The starting design is a 117-residue nanobody set against a metal-binding protein from Archaeoglobi.

Target sequence: MQKEEVVVLHLVLFHVKRILEEAGIANGHFRAYENLGISPVNINRSKSDHKKAVLLLCKGIAEVFRTNQAKLLQNPRIKESIEMAKIIAH

Starting design: QVQLQESGGGLVQPGGSLRLSCAASGSISQYIAVGWYRQAPGKQREPVAISVFGVIADYAEPVKGRFTISRDNAQNKVYLQMNSLKPEDTAVYYCWLYDLERREKSWGQGTQVTVSS

The two are predicted to dock like this:
Amino acid sequence: MQKEEVVVLHLVLFHVKRILEEAGIANGHFRAYENLGISPVNINRSKSDHKKAVLLLCKGIAEVFRTNQAKLLQNPRIKESIEMAKIIAH
Amino acid sequence: QVQLQESGGGLVQPGGSLRLSCAASGSISQYIAVGWYRQAPGKQREPVAISVFGVIADYAEPVKGRFTISRDNAQNKVYLQMNSLKPEDTAVYYCWLYDLERREKSWGQGTQVTVSS
Repeated sequence: MQKEEVVVLHLVLFHVKRILEEAGIANGHFRAYENLGISPVNINRSKSDHKKAVLLLCKGIAEVFRTNQAKLLQNPRIKESIEMAKIIAH
Repeated sequence: QVQLQESGGGLVQPGGSLRLSCAASGSISQYIAVGWYRQAPGKQREPVAISVFGVIADYAEPVKGRFTISRDNAQNKVYLQMNSLKPEDTAVYYCWLYDLERREKSWGQGTQVTVSS
């Protein structure tokens, strides 16, 4: 993937994190991501930094899904964000 | 690849507002990502805002709560609403677009924003 595509994916997954936080089910699963200190807008940061951020976001989302799968799959904002991520990652 | 031209810059007092426009020479609906960055004299370019899919955005910490990125696909324009401007916001502002399908990035020519103090 080109850097710009990684950054777009980073922002989509960051948006999923915000949705989970608003729903009160993030449960600290994004602490490793937060400690990395990288924001999607920071396009001046390296592609490698954004890839690491994406991986940590994926790990956090997977942990939330393990305990909330049915509820999350019914959430229209989550469904829309999944489709956006598929477009980017194809 | 579209051509981009920014406008709406100028001289404004601290606390004032400006709305920057970025006009595209053609359709922008295919551009998944849009953004703004700025460069002050003698400094490196720094990110300001990014938006993807027309609905998701992130902002650099110094501008959070003061700046809003938006787009109008029907008019082929991207906007940056800048409120509560500070002297530190003085810079040339550039818009950019990214086309996922063609893997092409387009940059604007820039518009000067000067916040007097």

Every structure and every effect on binding here comes from computation, not measurement. Residues are numbered sequentially along each chain, not by an antibody scheme.

The binder's CDR2 loop covers a hydrophobic target surface that includes Leu11, Val12, Val41 and Met84, while CDR3 meets the target's Ile43 and its acidic Glu4 and Glu5. Every edit is made to the baseline, the best binder so far.

## Design 1

Alanine 57 to aspartate is paired with arginine 103 to proline. The Ala57 backbone hydrogen-bonds to target Arg18; Arg103 touches target Gln2 and forms a salt bridge with Glu5. Prediction places the pair far below the baseline, with no reliable binding arrangement. Proline cannot keep the salt bridge, but either edit could be responsible.

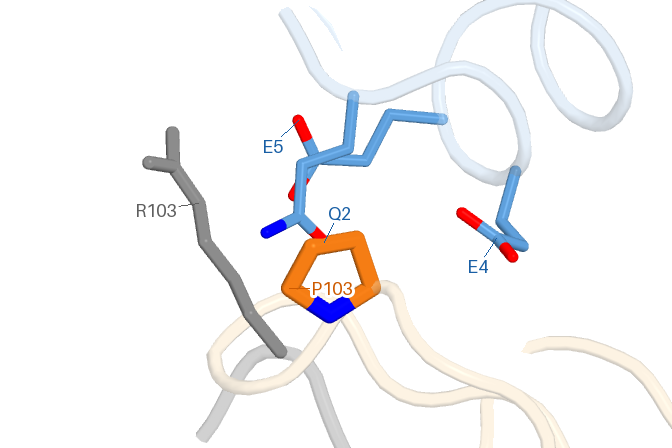
Arginine 103 to proline, overlaid on the earlier pose, with the old side chain gray, the new one orange, and target Gln2, Glu4 and Glu5 blue. Each close-up shows one of several predicted models, with close polar atoms joined by dashes; the text goes by what most predictions agree on, which may be fewer bonds.

## Design 2

Here isoleucine 56 to leucine, aspartate 58 to serine and arginine 103 to glycine are examined. Ile56 rests on target Leu11, Val12, His15 and Met84, Asp58 hydrogen-bonds to target Ser39 and the Val41 backbone, and Arg103 pairs with target Glu5. Predicted binding is greatly diminished. No dependable complex emerges, perhaps because several anchors change at once.

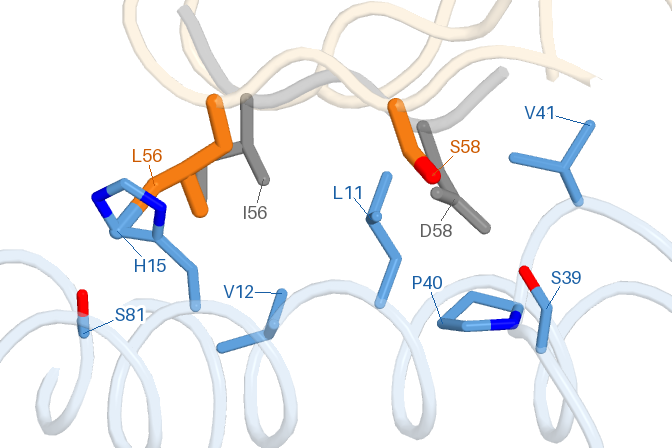
Isoleucine 56 to leucine and aspartate 58 to serine, with target Leu11, His15, Ser39 and Val41.

## Design 3

Lysine 105 to glutamine alters the salt-bridge partner of target Glu4. It yields a binder predicted to grip less firmly than the baseline. Glutamine only grazes Glu4, and although binder Tyr37 gains contact with target Ile43, the lost charge pairing probably matters more.

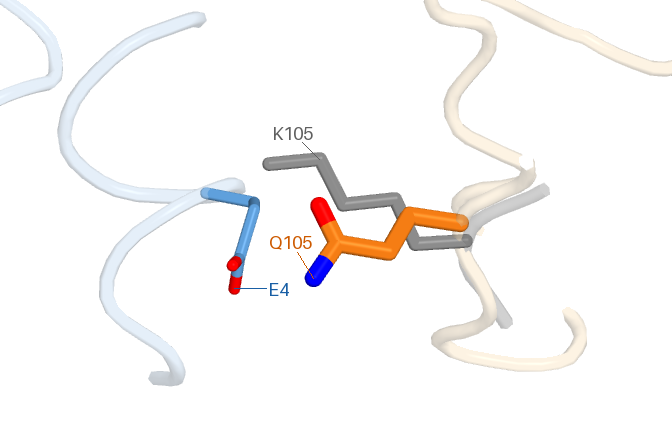
Lysine 105 to glutamine, with target Glu4.

## Design 4

Valine 55 to aspartate accompanies glutamate 104 to arginine. Val55 brushes target Met84, and Glu104 has no lasting contact. Prediction places this design above the baseline, and both edits are carried forward. Neither new residue steadily touches the target, so the contacts do not explain the gain.

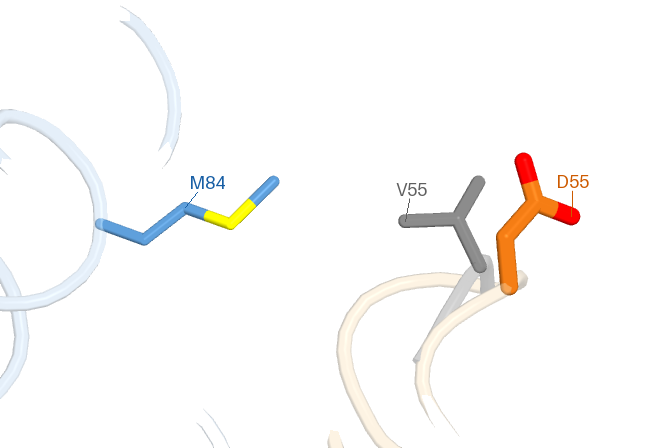
Valine 55 to aspartate, with target Met84.

## Design 5

Here isoleucine 50 to phenylalanine is examined, at a position lying against target Leu11 and Val41. Modelled binding is sharply diminished. The binder cannot be placed with confidence, which suggests that the rigid ring fits this space poorly.

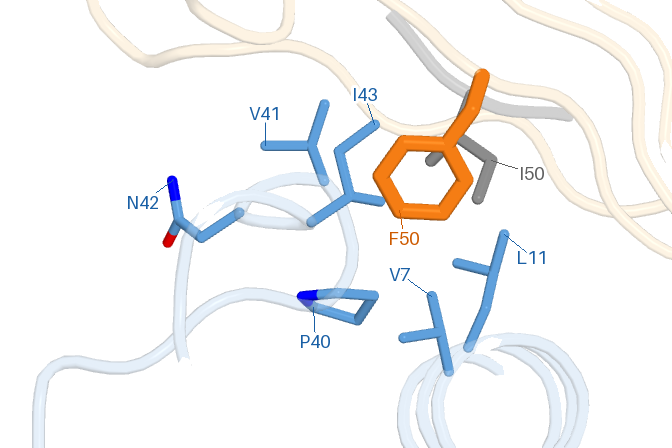
Isoleucine 50 to phenylalanine, overlaid on the earlier pose, with target Leu11 and Val41.

## Design 6

The edits are alanine 57 to glutamate, aspartate 58 to threonine and tyrosine 98 to histidine. Ala57 and Asp58 hydrogen-bond to target Arg18, Ser39 and Val41, and Tyr98 to target Gln2 and Glu5. The resulting binder is expected to grip far less firmly. Its placement is uncertain; losing the Asp58 carboxylate is one possible cause.

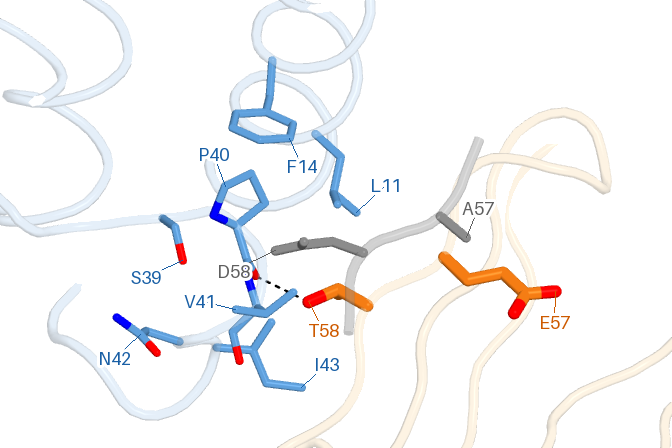
Aspartate 58 to threonine and alanine 57 to glutamate, with target Phe14, Ser39 and Val41.

## Design 7

Phenylalanine 53 to isoleucine joins tyrosine 59 to methionine and arginine 103 to tyrosine. Phe53 covers target Val12, Met84 and Ile88, Tyr59 skims target Val41, and Arg103 pairs with target Glu5. The computed result falls far below the baseline. Without a trustworthy structure, the lost positive charge is only a candidate explanation.

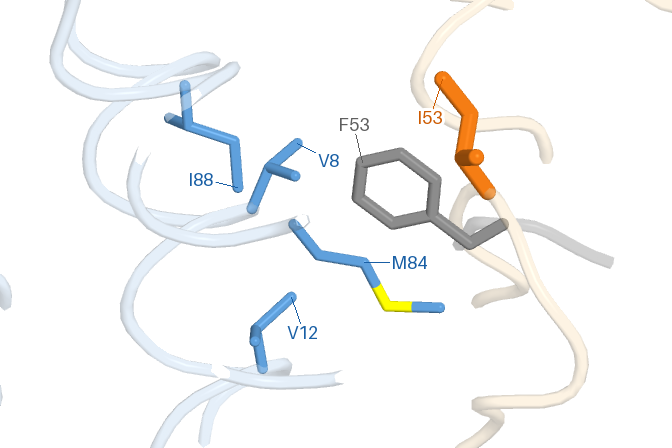
Phenylalanine 53 to isoleucine, overlaid on the earlier pose, with target Val12, Met84 and Ile88.

## Design 8

Here isoleucine 56 to valine, tyrosine 59 to serine and tyrosine 98 to leucine are examined. Ile56 touches target Leu11, His15 and Met84, Tyr59 grazes target Val41, and Tyr98 meets target Gln2, Glu4 and Glu5. Predicted binding is greatly diminished, and no clear arrangement results. All three side chains shrink, possibly leaving too little contact surface.

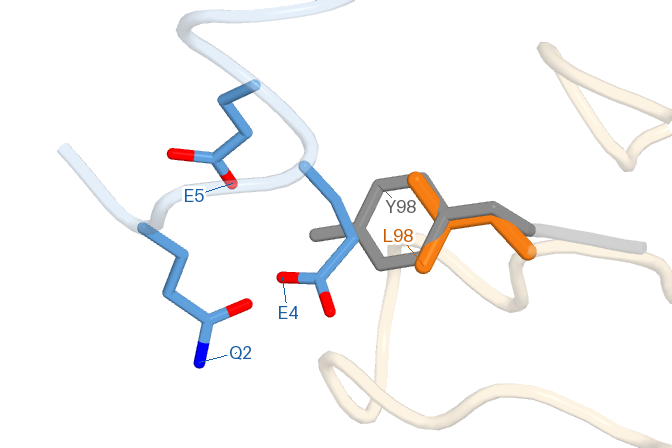
Tyrosine 98 to leucine, overlaid on the earlier pose, with target Gln2, Glu4 and Glu5.

## Design 9

The edits are glutamine 30 to serine, phenylalanine 53 to asparagine and tyrosine 98 to phenylalanine. Gln30 has no steady contact, Phe53 covers target Val12, Met84 and Ile88, and Tyr98 hydrogen-bonds to target Gln2 and Glu5. They yield a binder predicted to grip more firmly, which becomes the baseline.

Ser30 remains unengaged, Asn53 only brushes target Met84, and Phe98 lies against target Glu4 and Glu5 without hydrogen bonds. Binder Ile32 and Val52 now reach target Ile88 and Met84 respectively, perhaps standing in for the Phe53 ring. The tyrosine hydroxyl appears dispensable, though no single edit can be credited.

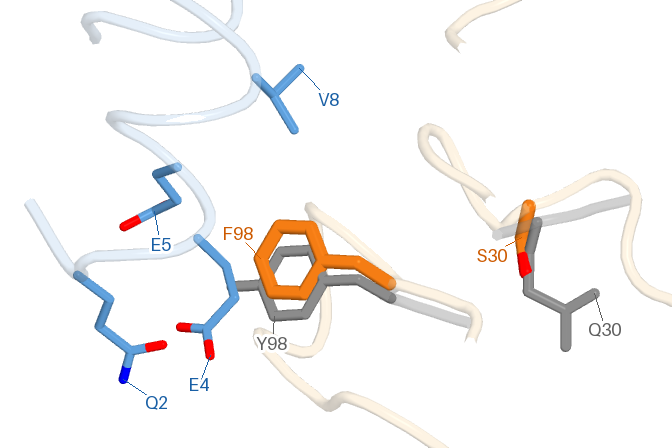
Tyrosine 98 to phenylalanine and glutamine 30 to serine, with target Gln2, Glu4, Glu5 and Val8.

## Design 10

Isoleucine 50 to tryptophan enlarges the residue facing target Leu11 and Val41. Prediction places it far below the baseline. Tryptophan keeps both contacts, but the binder shifts and its Ile56 leaves Leu11. As with phenylalanine, the likely problem is excess bulk.

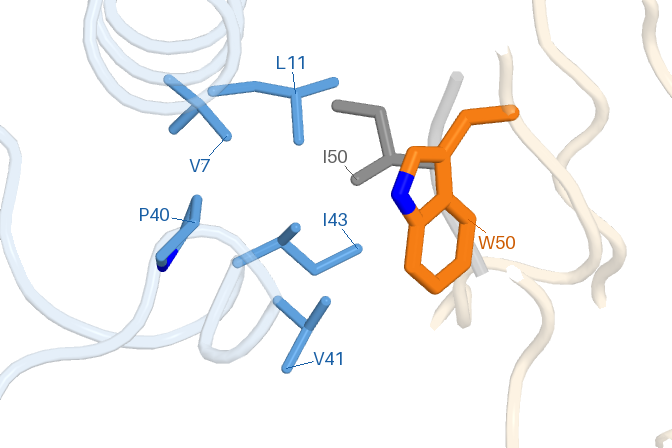
Isoleucine 50 to tryptophan, with target Val7, Leu11 and Val41.

## Design 11

Here aspartate 58 to asparagine is examined. In this baseline, Asp58 touches target Phe14 and Pro40, forms a salt bridge with Arg18, and hydrogen-bonds to Ser39 and the Val41 backbone. Modelled binding is diminished. Of those polar links, asparagine keeps only the one to Val41, and binder Ala57 also releases Arg18. Since the two side chains are similar in shape, the carboxylate itself probably matters.

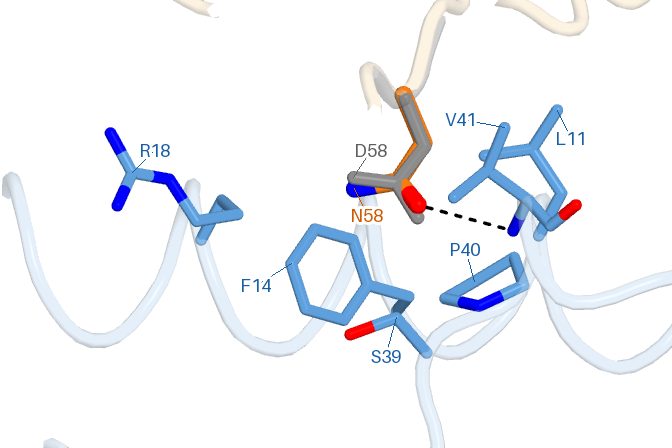
Aspartate 58 to asparagine, with target Arg18, Ser39 and Val41.

## Design 12

Alanine 33 to isoleucine joins aspartate 58 to glutamine and tryptophan 96 to phenylalanine. Ala33 skims target Val8, Asp58 links target Arg18, Ser39 and Val41, and Trp96 rests on target Ile43. This binder is expected to grip far less firmly. It finds no convincing position; the missing carboxylate plausibly contributes.

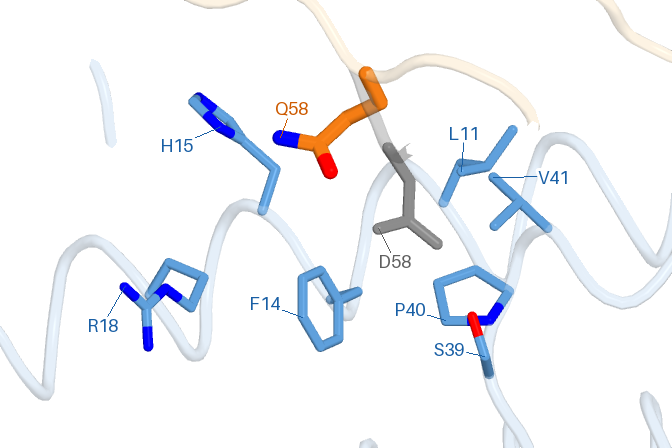
Aspartate 58 to glutamine, with target Phe14, Arg18, Ser39 and Val41.

## Design 13

Isoleucine 56 to phenylalanine accompanies arginine 103 to histidine. Ile56 touches target Leu11 and His15, and Arg103 pairs with target Glu5. The computed result lies far below the baseline. Phe56 adds target Val12, but His103 offers Glu5 a hydrogen bond in place of a salt bridge, and binder Ala57 loses target Arg18. Weaker polar links may outweigh the added packing.

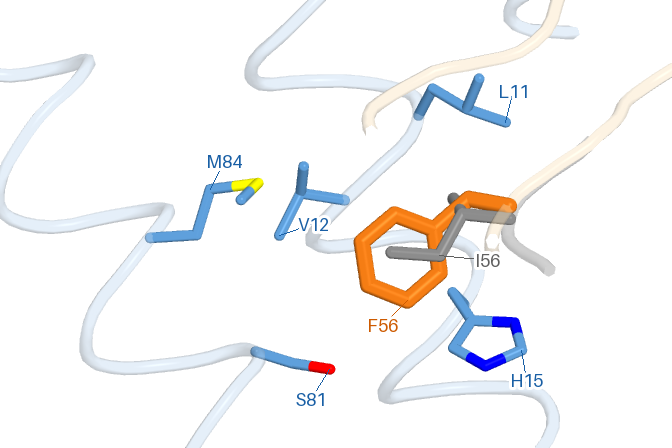
Isoleucine 56 to phenylalanine, with target Leu11, Val12 and His15.

## Design 14

Here phenylalanine 98 to tryptophan is examined, where the ring lies against target Glu4 and Glu5. Predicted binding is enhanced, and the edit is carried forward. Trp98 keeps Glu4 and reaches target Val7, Val8 and Ile43, while binder Leu100 gains Glu4 and Val8. The larger ring seems to fill a hydrophobic patch between helix and loop, outweighing contacts lost by binder Ile32 and Arg103.

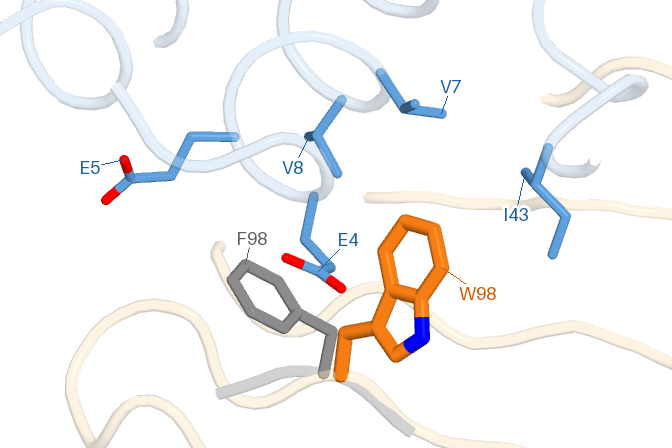
Phenylalanine 98 to tryptophan, with target Glu4, Val7, Val8 and Ile43.

## Design 15

The edits are isoleucine 50 to leucine, isoleucine 56 to leucine and leucine 100 to methionine. The isoleucines cover target Leu11, Val12, His15 and Val41, and Leu100 covers target Glu4, Glu5 and Val8. They yield a binder predicted to grip less firmly. Both new leucines keep the old partners, but Met100 moves to target Ile88, and the bond from binder Ala57 to target Arg18 disappears. Even conservative edits apparently disturb the fit.

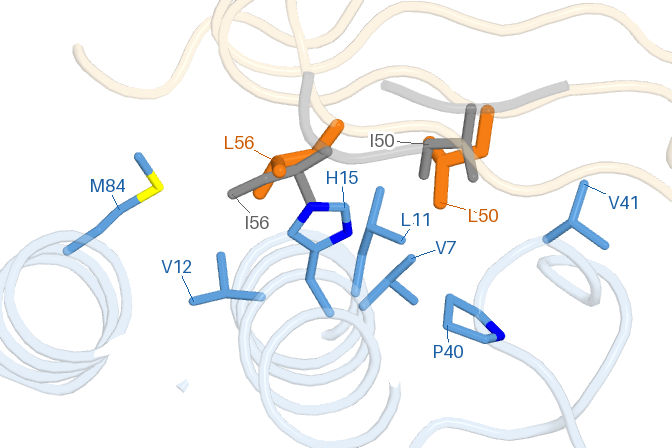
Isoleucines 50 and 56 to leucine, with target Leu11, Val12, His15 and Val41.

## Design 16

Tryptophan 98 to arginine replaces the ring that touches target Glu4, Val7, Val8 and Ile43. Prediction places it far below the baseline. Arginine touches only Glu4 and forms no salt bridge, suggesting that this position needs hydrophobic packing despite its acidic neighbors.

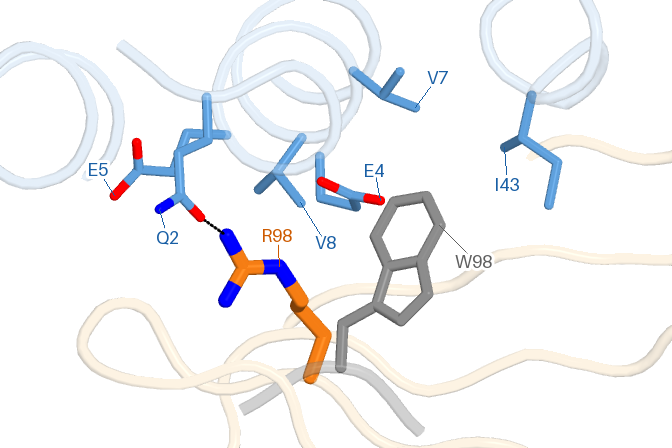
Tryptophan 98 to arginine, with target Glu4, Val7, Val8 and Ile43.

## What the target favors

Design 14 is the best overall, with a confidently modelled interface and predicted binding far better than the start. It carries Ser30, Asn53, Asp55, Trp98 and Arg104.

Final design: QVQLQESGGGLVQPGGSLRLSCAASGSISSYIAVGWYRQAPGKQREPVAISVNGDIADYAEPVKGRFTISRDNAQNKVYLQMNSLKPEDTAVYYCWLWDLERRRKSWGQGTQVTVSS

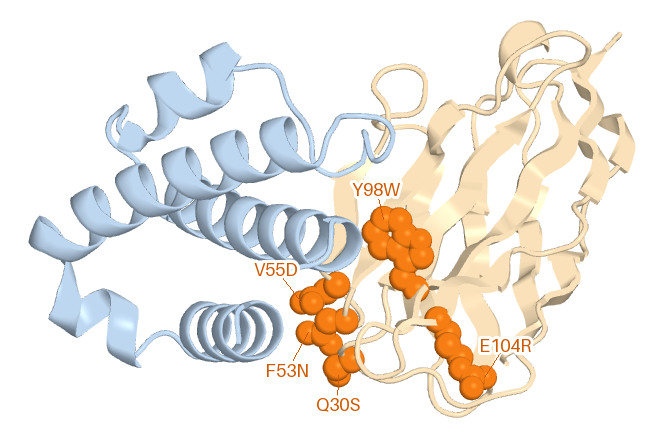
The final complex, with the target pale blue, the binder pale orange and side chains that differ from the start as orange spheres.

The predictions favor a closely fitted hydrophobic center with polar anchors beside it. In CDR2, they favor isoleucine at 50 and 56, over target Leu11 and its neighbors, and aspartate at 58, against the target loop from Ser39 to Val41, with the Ala57 backbone bonded to target Arg18. In CDR3, they favor a large aromatic residue at 98, best of all tryptophan, and a positive charge at 105 opposite target Glu4. Binder Trp96 and Leu100 add packing, though neither is tested alone.

The predictions argue against aromatic bulk at binder position 50, neutral replacements at 58 or 105, and arginine at 98. Every design that alters Ile56, Ala57 or Arg103 also fares worse, but always alongside other edits, so the case for keeping those residues is less certain.